# Substitutions in a minibinder against an archaeal condensation domain-containing protein

The starting design was a 75-residue helical minibinder that laid its second helix across a loop-rich surface of the target, a condensation domain-containing protein from unclassified Candidatus Bathyarchaeota.

Target sequence, possibly a single domain: MLGRYENFPEIIHGVARFTCESPIRRVQQTILAALHNLNHEVHGLSAIAPHLPQKCEVSFELGVAEDFDFNFLDKKELDRFQRSMVEKELATLDFFFVVRYHVVNDRRKRVPLKFDYHMLRFMFQENSMELRICHERGTQRVPLEDLITFITKRINEELSQRQLKPLNLEYLRVLY

Starting design: MLSDKEFFEKVEKIVKKFEEKGLDEVALDILVLLYKFRKYGKKPYEKFKKEYGNDKDYKEFFDNYSDEELLEIVR

Folding the sequences together gives this model.
Amino acid sequence: MLGRYENFPEIIHGVARFTCESPIRRVQQTILAALHNLNHEVHGLSAIAPHLPQKCEVSFELGVAEDFDFNFLDKKELDRFQRSMVEKELATLDFFFVVRYHVVNDRRKRVPLKFDYHMLRFMFQENSMELRICHERGTQRVPLEDLITFITKRINEELSQRQLKPLNLEYLRVLY
Amino acid sequence: MLSDKEFFEKVEKIVKKFEEKGLDEVALDILVLLYKFRKYGKKPYEKFKKEYGNDKDYKEFFDNYSDEELLEIVR
Repeated sequence: MLGRYENFPEIIHGVARFTCESPIRRVQQTILAALHNLNHEVHGLSAIAPHLPQKCEVSFELGVAEDFDFNFLDKKELDRFQRSMVEKELATLDFFFVVRYHVVNDRRKRVPLKFDYHMLRFMFQENSMELRICHERGTQRVPLEDLITFITKRINEELSQRQLKPLNLEYLRVLY
Repeated sequence: MLSDKEFFEKVEKIVKKFEEKGLDEVALDILVLLYKFRKYGKKPYEKFKKEYGNDKDYKEFFDNYSDEELLEIVR
């Protein structure tokens, strides 16, 4: 099923629920575009997690689900999803979401650190959306609250650019 | 309870010891571990210690800093 990962984990580490007044299909298209734009961006750790000191650079790799696999969410894959959505809404949008970390040592080399691997599930109902996040691998350096907040901000920036109403957070819970 | 400034000052002293040894990954994980301990309580700390307490990269940290010492920093 396009957009759905058939092996999505049962154990959920974070849940956010939103009111959503924009048409579901437009929100889905915007989520795909916003997350596509995150690929190849580099941020300081403090830009993502404001309470942590700036110790490293953070970058993202995102893939979008189909059946039992994830495909890297590049321009080609974005366009493929957008074309298939002209006539339909998707049931869910599932992603792998890798957070990569780099430090610059005294010799000016960018040193990669072990990454964090998450899965995201966006679920849609009339006037609402739920985001579920699972942490699958790594030491979880960006706290899940900060990661969810950052993702939401980026989606809302893209919604605003498209003259659509923002997602309004109603509920956020993280389990440790 | 220490202020956030006091907390990060104490944590930075620990973190720098590992950074000076070229252990940037361990240093970052210690920083985040202690922040989570302060913000979310002992569960994330205990989970990390259970998983990594005997890992050679983190063993020095857990050998040199008792739970009681760390609690004084995070409270």

Helix 2 ran from target Val103 and Lys114, past Arg141, to Glu145 and Tyr176. Helix 1 flanked it at target Pro53 and Lys55, while helix 3 covered target Thr139. Every structure here was modeled, and every verdict on binding is a prediction from those models, not a measurement. Each candidate was built on and compared with the best design so far, the baseline.

## p.Glu25Lys

Binder Glu25, on helix 2, lay against target Leu113 and Lys114, hydrogen-bonded to the Lys114 backbone and formed a salt bridge with Arg141. Lysine there brought a large predicted loss. It kept only the Leu113 contact, probably because its positive amine could neither accept a hydrogen bond nor pair with arginine.

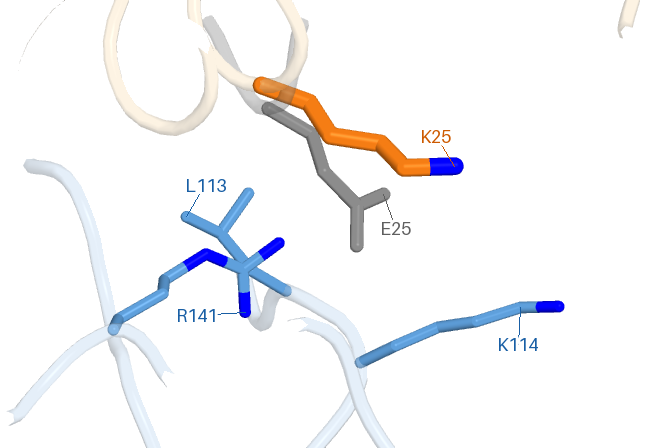
The p.Glu25Lys site, with the old side chain in gray, the new one in orange and target Leu113, Lys114 and Arg141 in blue. Dashes in these pictures mark polar contacts in a single prediction; the text counts only contacts that most of the models share.

## p.Lys36Phe

Farther along helix 2, Lys36 hydrogen-bonded to the target loop at Thr139 and Gln140. The phenylalanine candidate was a better predicted binder and became the baseline. Its ring settled against target Arg141, Pro143 and Tyr176. Burying that surface apparently outweighed the lost hydrogen bonds and some packing lost by binder Leu28 and Tyr35.

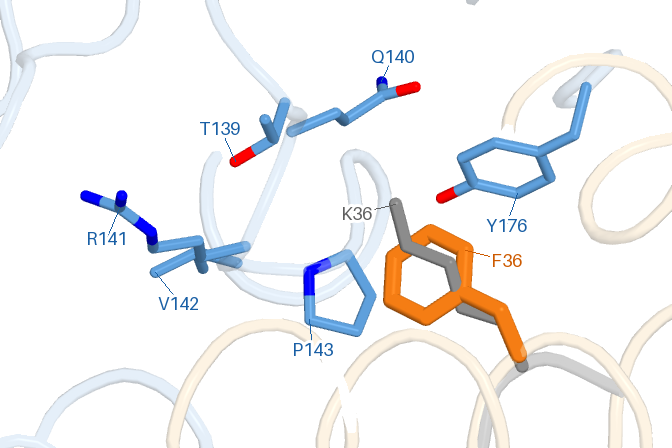
The p.Lys36Phe site beside target Thr139 through Pro143 and Tyr176.

## p.Glu19Asp

Glu19, on binder helix 1, formed a salt bridge with target Lys55. Shortening it to aspartate gave a poorer predicted binder. Asp19 had no lasting target contact, suggesting that the shorter arm reached the lysine less readily.

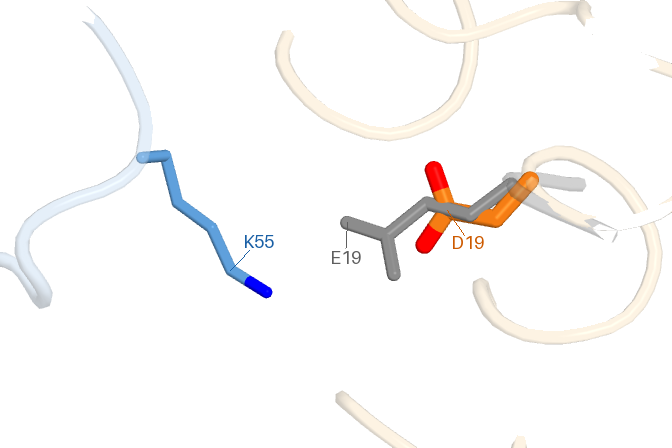
The p.Glu19Asp site with target Lys55.

## p.Glu25Asn + p.Glu51Lys + p.Asp57Glu

Binder Glu25 still engaged target Leu113, Lys114 and Arg141, whereas Glu51 on helix 3 and Asp57 on helix 4 had no stable partners on the target. Together the substitutions produced a predicted gain, and all three were carried forward.

Asn25 preserved the packing and backbone hydrogen bond, with a hydrogen bond to Arg141 replacing the salt bridge. The longer Glu57 formed a new salt bridge with target Lys114, while Lys51 stayed unengaged. The new ion pair plausibly helped, but this candidate could not separate the contributions.

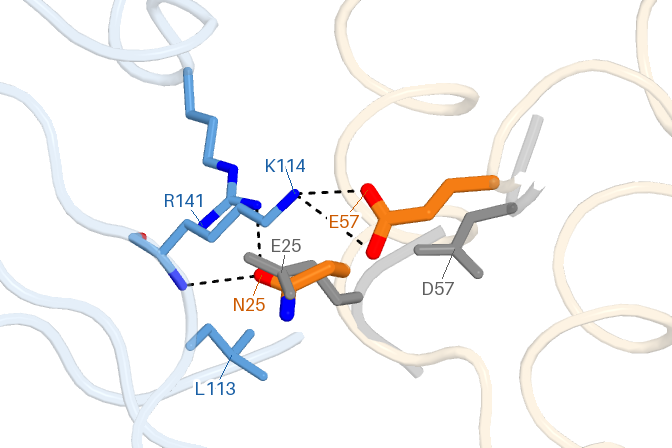
The p.Glu25Asn + p.Asp57Glu sites with target Leu113, Lys114 and Arg141.

## p.Tyr52Arg

Tyr52, on binder helix 3, rested on target Thr139. With arginine, the candidate was a far poorer predicted binder. It could not be placed reliably on the target, so its contacts were unknown; a flexible cation may have been a poor replacement for a ring near this basic surface.

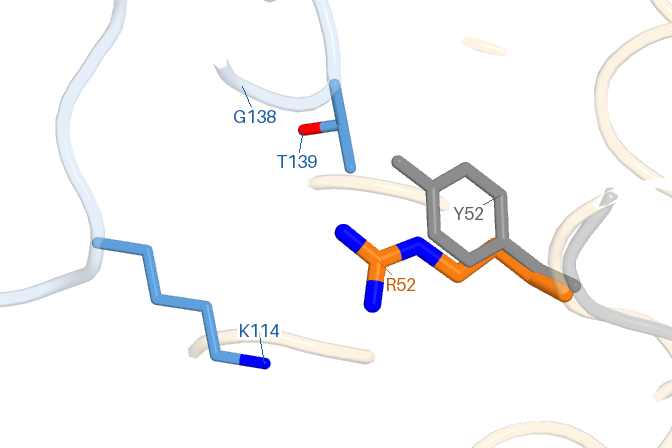
The p.Tyr52Arg variant overlaid on the earlier pose, with target Lys114, Gly138 and Thr139.

## p.Phe8Asn + p.Glu19Asp + p.Glu57Trp

Binder Phe8, on helix 1, lay against target Pro53, while Glu19 and Glu57 paired with target Lys55 and Lys114, respectively. The predicted loss was large. Asn8 and Trp57 both disengaged, and extra packing along helix 2 apparently could not compensate. Asp19 did reach Lys55 this time, so shortening did not rule out that bridge.

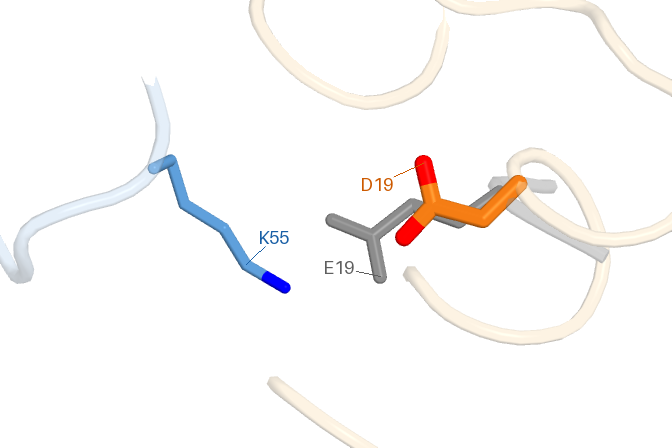
The p.Glu19Asp site in this candidate, with target Lys55.

## p.Lys39Arg

Lys39, on binder helix 2, had paired with target Glu145 at the start but had no persistent contact in the baseline. Arginine left predicted binding essentially unchanged and was not kept. It did form a salt bridge with Glu145, perhaps gaining only enough to offset the cost of stripping water from both charges.

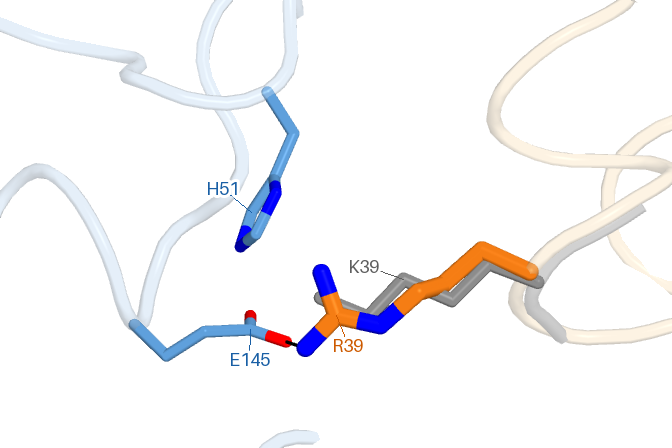
The p.Lys39Arg site with target His51 and Glu145.

## p.Leu31Ser + p.Tyr35Glu + p.Tyr52Gln

On the binder, Leu31 covered target Pro53 and Lys55, Tyr35 met target His51 and Leu52, and Tyr52 sat on target Thr139. A large predicted loss followed, and no dependable pose emerged. Replacing three packing side chains with smaller polar ones probably removed too much nonpolar surface, though no single substitution could be blamed.

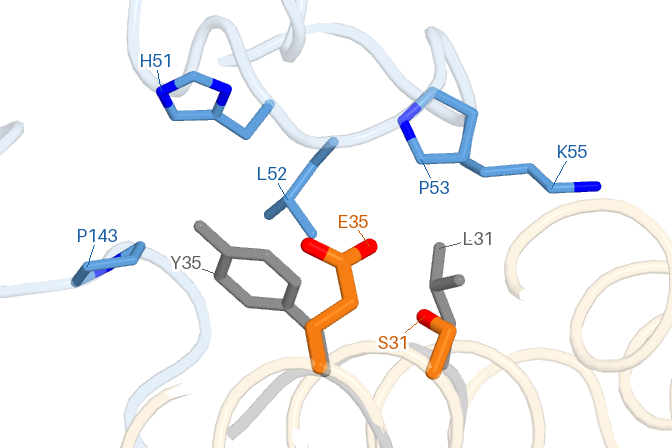
The p.Leu31Ser + p.Tyr35Glu sites overlaid on the earlier pose, with target His51, Leu52, Pro53, Lys55 and Pro143.

## p.Glu57Ile

Binder Glu57 tied helix 4 to target Lys114 through a salt bridge. Isoleucine made a much poorer predicted binder. The binder adopted a different pose, with Ile57 holding no target residue, which suggested that the charge pair helped set its orientation.

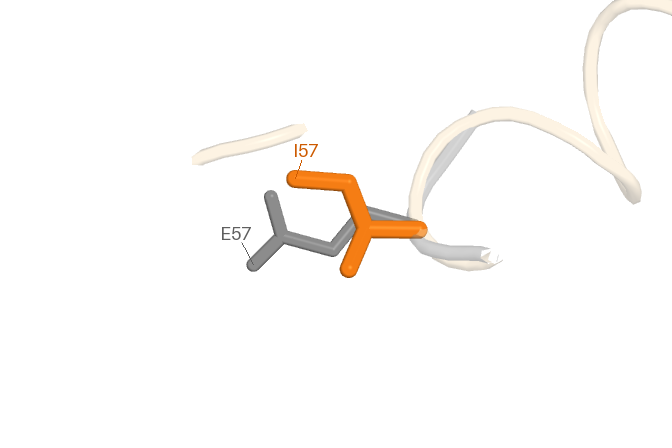
The p.Glu57Ile site, with the old binder overlaid on the new pose and no target residue near enough to draw.

## p.Asn25Leu

Binder Asn25 hydrogen-bonded to target Arg141 and the Lys114 backbone. Leucine, similar in size but nonpolar, led to a predicted loss. It nestled among target Tyr101, Val103, Val111 and Lys114, while binder Leu28 left Arg141. The added hydrophobic contact seemingly did not repay the missing hydrogen bonds.

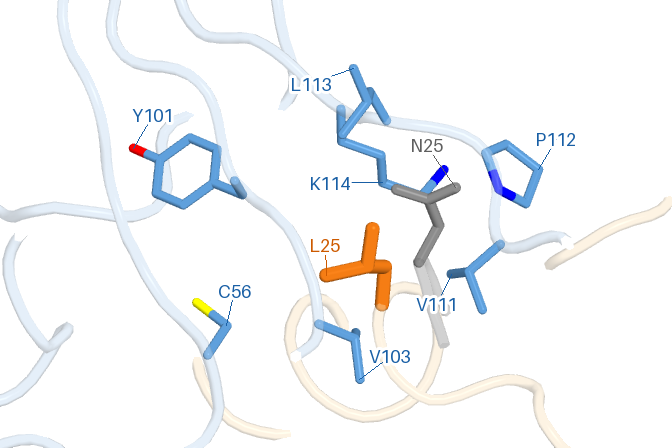
The p.Asn25Leu site with target residues including Tyr101, Val103, Val111 and Lys114.

## p.Leu31Val

From the middle of binder helix 2, Leu31 pressed against target Pro53 and Lys55. The valine candidate was a far poorer predicted binder. Val31 only grazed target Leu52, Pro53 and Gln54, so the shorter, beta-branched side chain probably left this part of the interface underfilled.

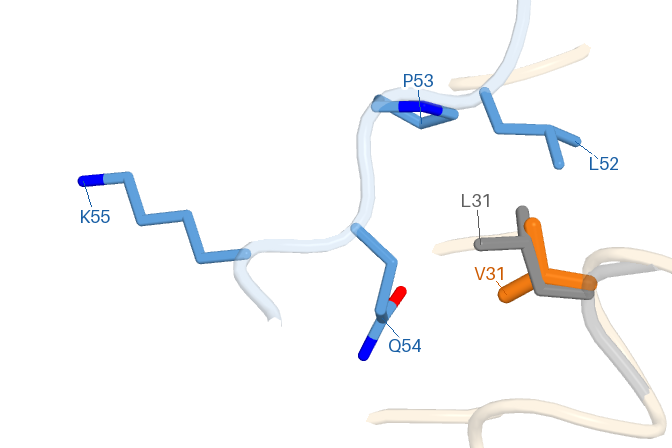
The p.Leu31Val site with target Leu52 through Lys55.

## p.Phe8Leu + p.Glu12Phe + p.Asp24Gln

Binder Phe8 touched target Pro53, Glu12 paired with target Lys55, and Asp24 leaned on target Val103. The combination was a poorer predicted binder. Leu8 scarcely reached the proline, Phe12 lay against Pro53 and Lys55, and Gln24 stayed on Val103. The new ring may not have made up for losing both the old ring and the salt bridge.

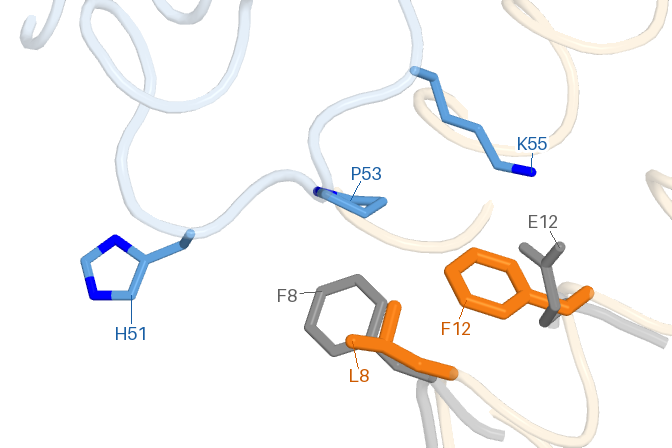
The p.Phe8Leu + p.Glu12Phe sites with target His51, Pro53 and Lys55.

## p.Phe8Leu + p.Glu19Leu + p.Tyr35Trp

Binder Phe8, Glu19 and Tyr35 all faced one target loop, meeting Pro53, Lys55 and the His51–Leu52 pair, respectively. Changing them together caused a large predicted loss. Trp35 retained the tyrosine's partners, but neither leucine held the target, and binder Asp24 left target Val103. A loosened helix 1 was a plausible cause, although the bulkier tryptophan may have contributed.

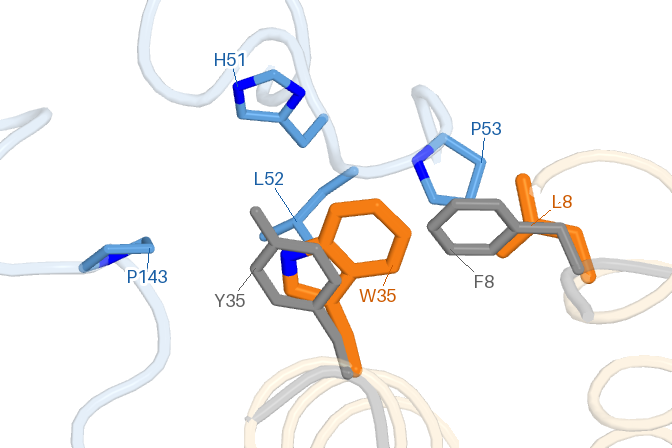
The p.Phe8Leu + p.Tyr35Trp sites with target His51, Leu52, Pro53 and Pro143.

## p.Asp29Glu

Asp29, on binder helix 2, hydrogen-bonded to target Thr139 and formed a salt bridge with Arg141. Lengthening it resulted in a predicted loss. Glu29 kept the same interactions and binder Leu28 gained one with target Leu113, so the contacts did not explain the result.

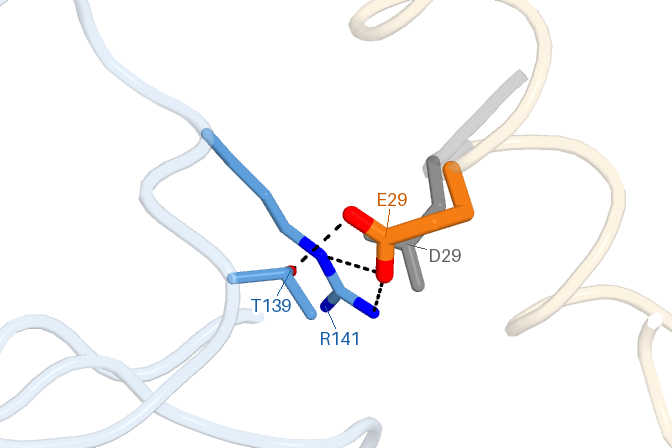
The p.Asp29Glu site with target Thr139 and Arg141.

## p.Asp29Arg

This substitution reversed the binder charge facing target Thr139 and Arg141. Predicted binding was about the same, and the baseline stayed. The pose changed, however, with Arg29 lying against target Phe72 and pairing with target Glu61. The tie therefore did not show that the original site tolerated arginine.

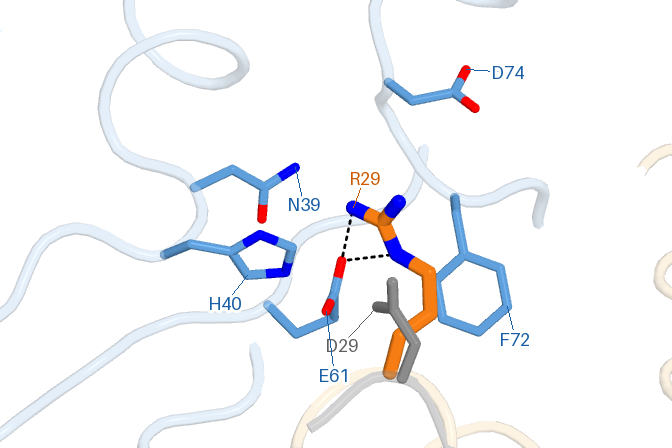
The p.Asp29Arg site, with the old binder overlaid on the new pose, near target Asn39, His40, Glu61, Phe72 and Asp74.

## p.Phe36Ile + p.Tyr40Thr + p.Glu57Ile

Binder Phe36 covered target Pro143 and Tyr176; Tyr40 shared Tyr176 and hydrogen-bonded to target Glu145; Glu57 paired with target Lys114. This candidate was a poorer predicted binder. Ile36 and Thr40 kept the packing partners, but the hydrogen bond and salt bridge disappeared, probably accounting for the loss. Why it was milder than with p.Glu57Ile alone was unclear, though binder Asn25 and Tyr35 gained contacts.

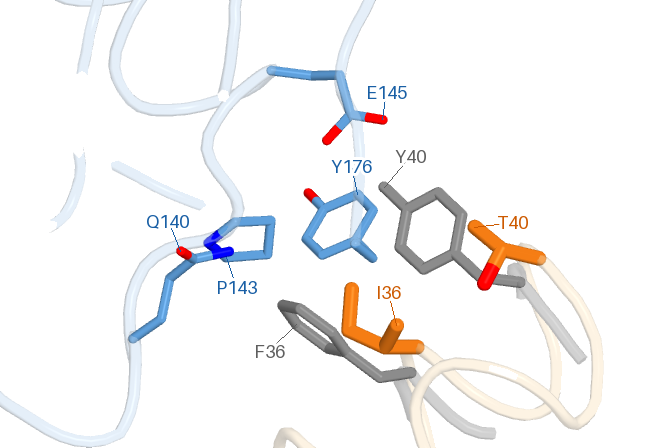
The p.Phe36Ile + p.Tyr40Thr sites with target Gln140, Pro143, Glu145 and Tyr176.

## p.Asn25Ser + p.Tyr35Phe + p.Tyr58Arg

Binder Asn25 hydrogen-bonded to target Lys114 and Arg141, Tyr35 rested on target His51 and Leu52, and Tyr58 on helix 4 just brushed target Thr139. The outcome was a large predicted loss, with no trustworthy placement of the binder. Serine may have been too short, or arginine unwelcome near the basic patch, but there were no contacts to decide between these readings.

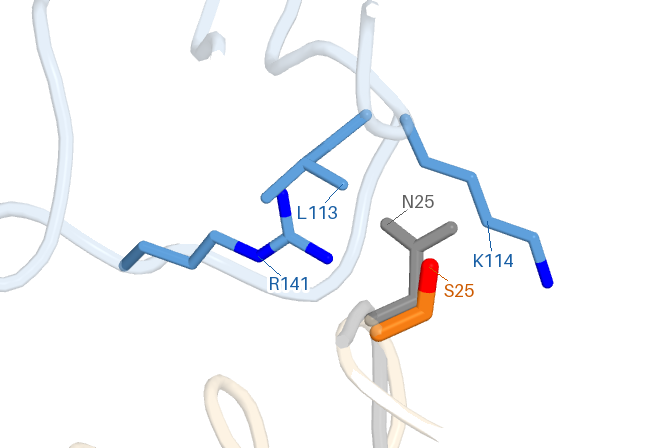
The p.Asn25Ser site overlaid on the earlier pose, with target Leu113, Lys114 and Arg141.

## p.Phe8Met + p.Glu19Asn + p.Glu57Phe

Binder Phe8 sat on target Pro53, while Glu19 and Glu57 held target Lys55 and Lys114. Replacing all three gave a far poorer predicted binder. Met8 still met the proline, but Asn19 and Phe57 found no stable partners, making the missing salt bridges the likelier cause.

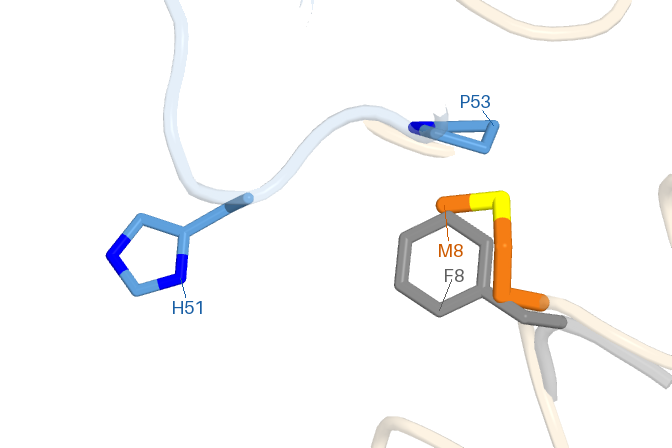
The p.Phe8Met site with target His51 and Pro53.

## The final design and what the target favors

The best design carried p.Glu25Asn + p.Lys36Phe + p.Glu51Lys + p.Asp57Glu. It was a far better predicted binder than the start, with a confidently modeled interface.

Final design: MLSDKEFFEKVEKIVKKFEEKGLDNVALDILVLLYFFRKYGKKPYEKFKKKYGNDKEYKEFFDNYSDEELLEIVR

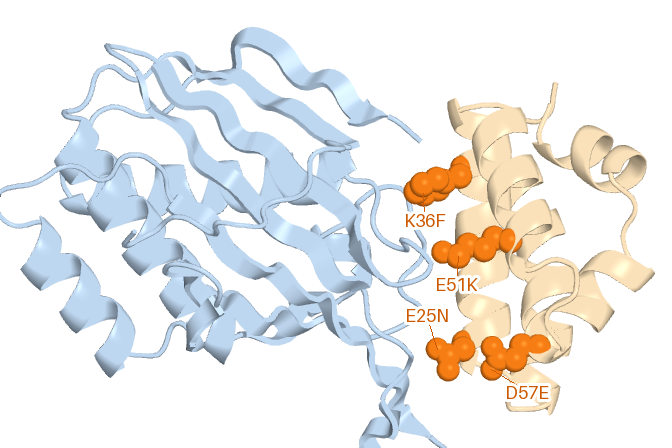
The final complex, with the target in pale blue, the binder in pale orange and the substituted side chains as orange spheres.

The predictions favor a binder that meets the target's basic residues with acids and hydrogen-bond acceptors: Glu12 and Glu19 for target Lys55, Glu57 for target Lys114, Asp29 for target Thr139 and Arg141, and Asn25 between Arg141 and the Lys114 backbone. They also favor substantial packing side chains: Phe8 and Leu31 on target Pro53, Tyr35 on target His51 and Leu52, Phe36 and Tyr40 around target Tyr176, and Tyr52 on target Thr139. Support for binder positions 8, 12, 35 and 40 came only from contacts and combined substitutions.

In this pose, the predictions argue against lysine or leucine at binder position 25, arginine at 52, hydrophobic residues at 57, shorter side chains at 19 or 31, and a longer acid at 29. Even within one chemical class, side-chain length appeared to matter against this surface.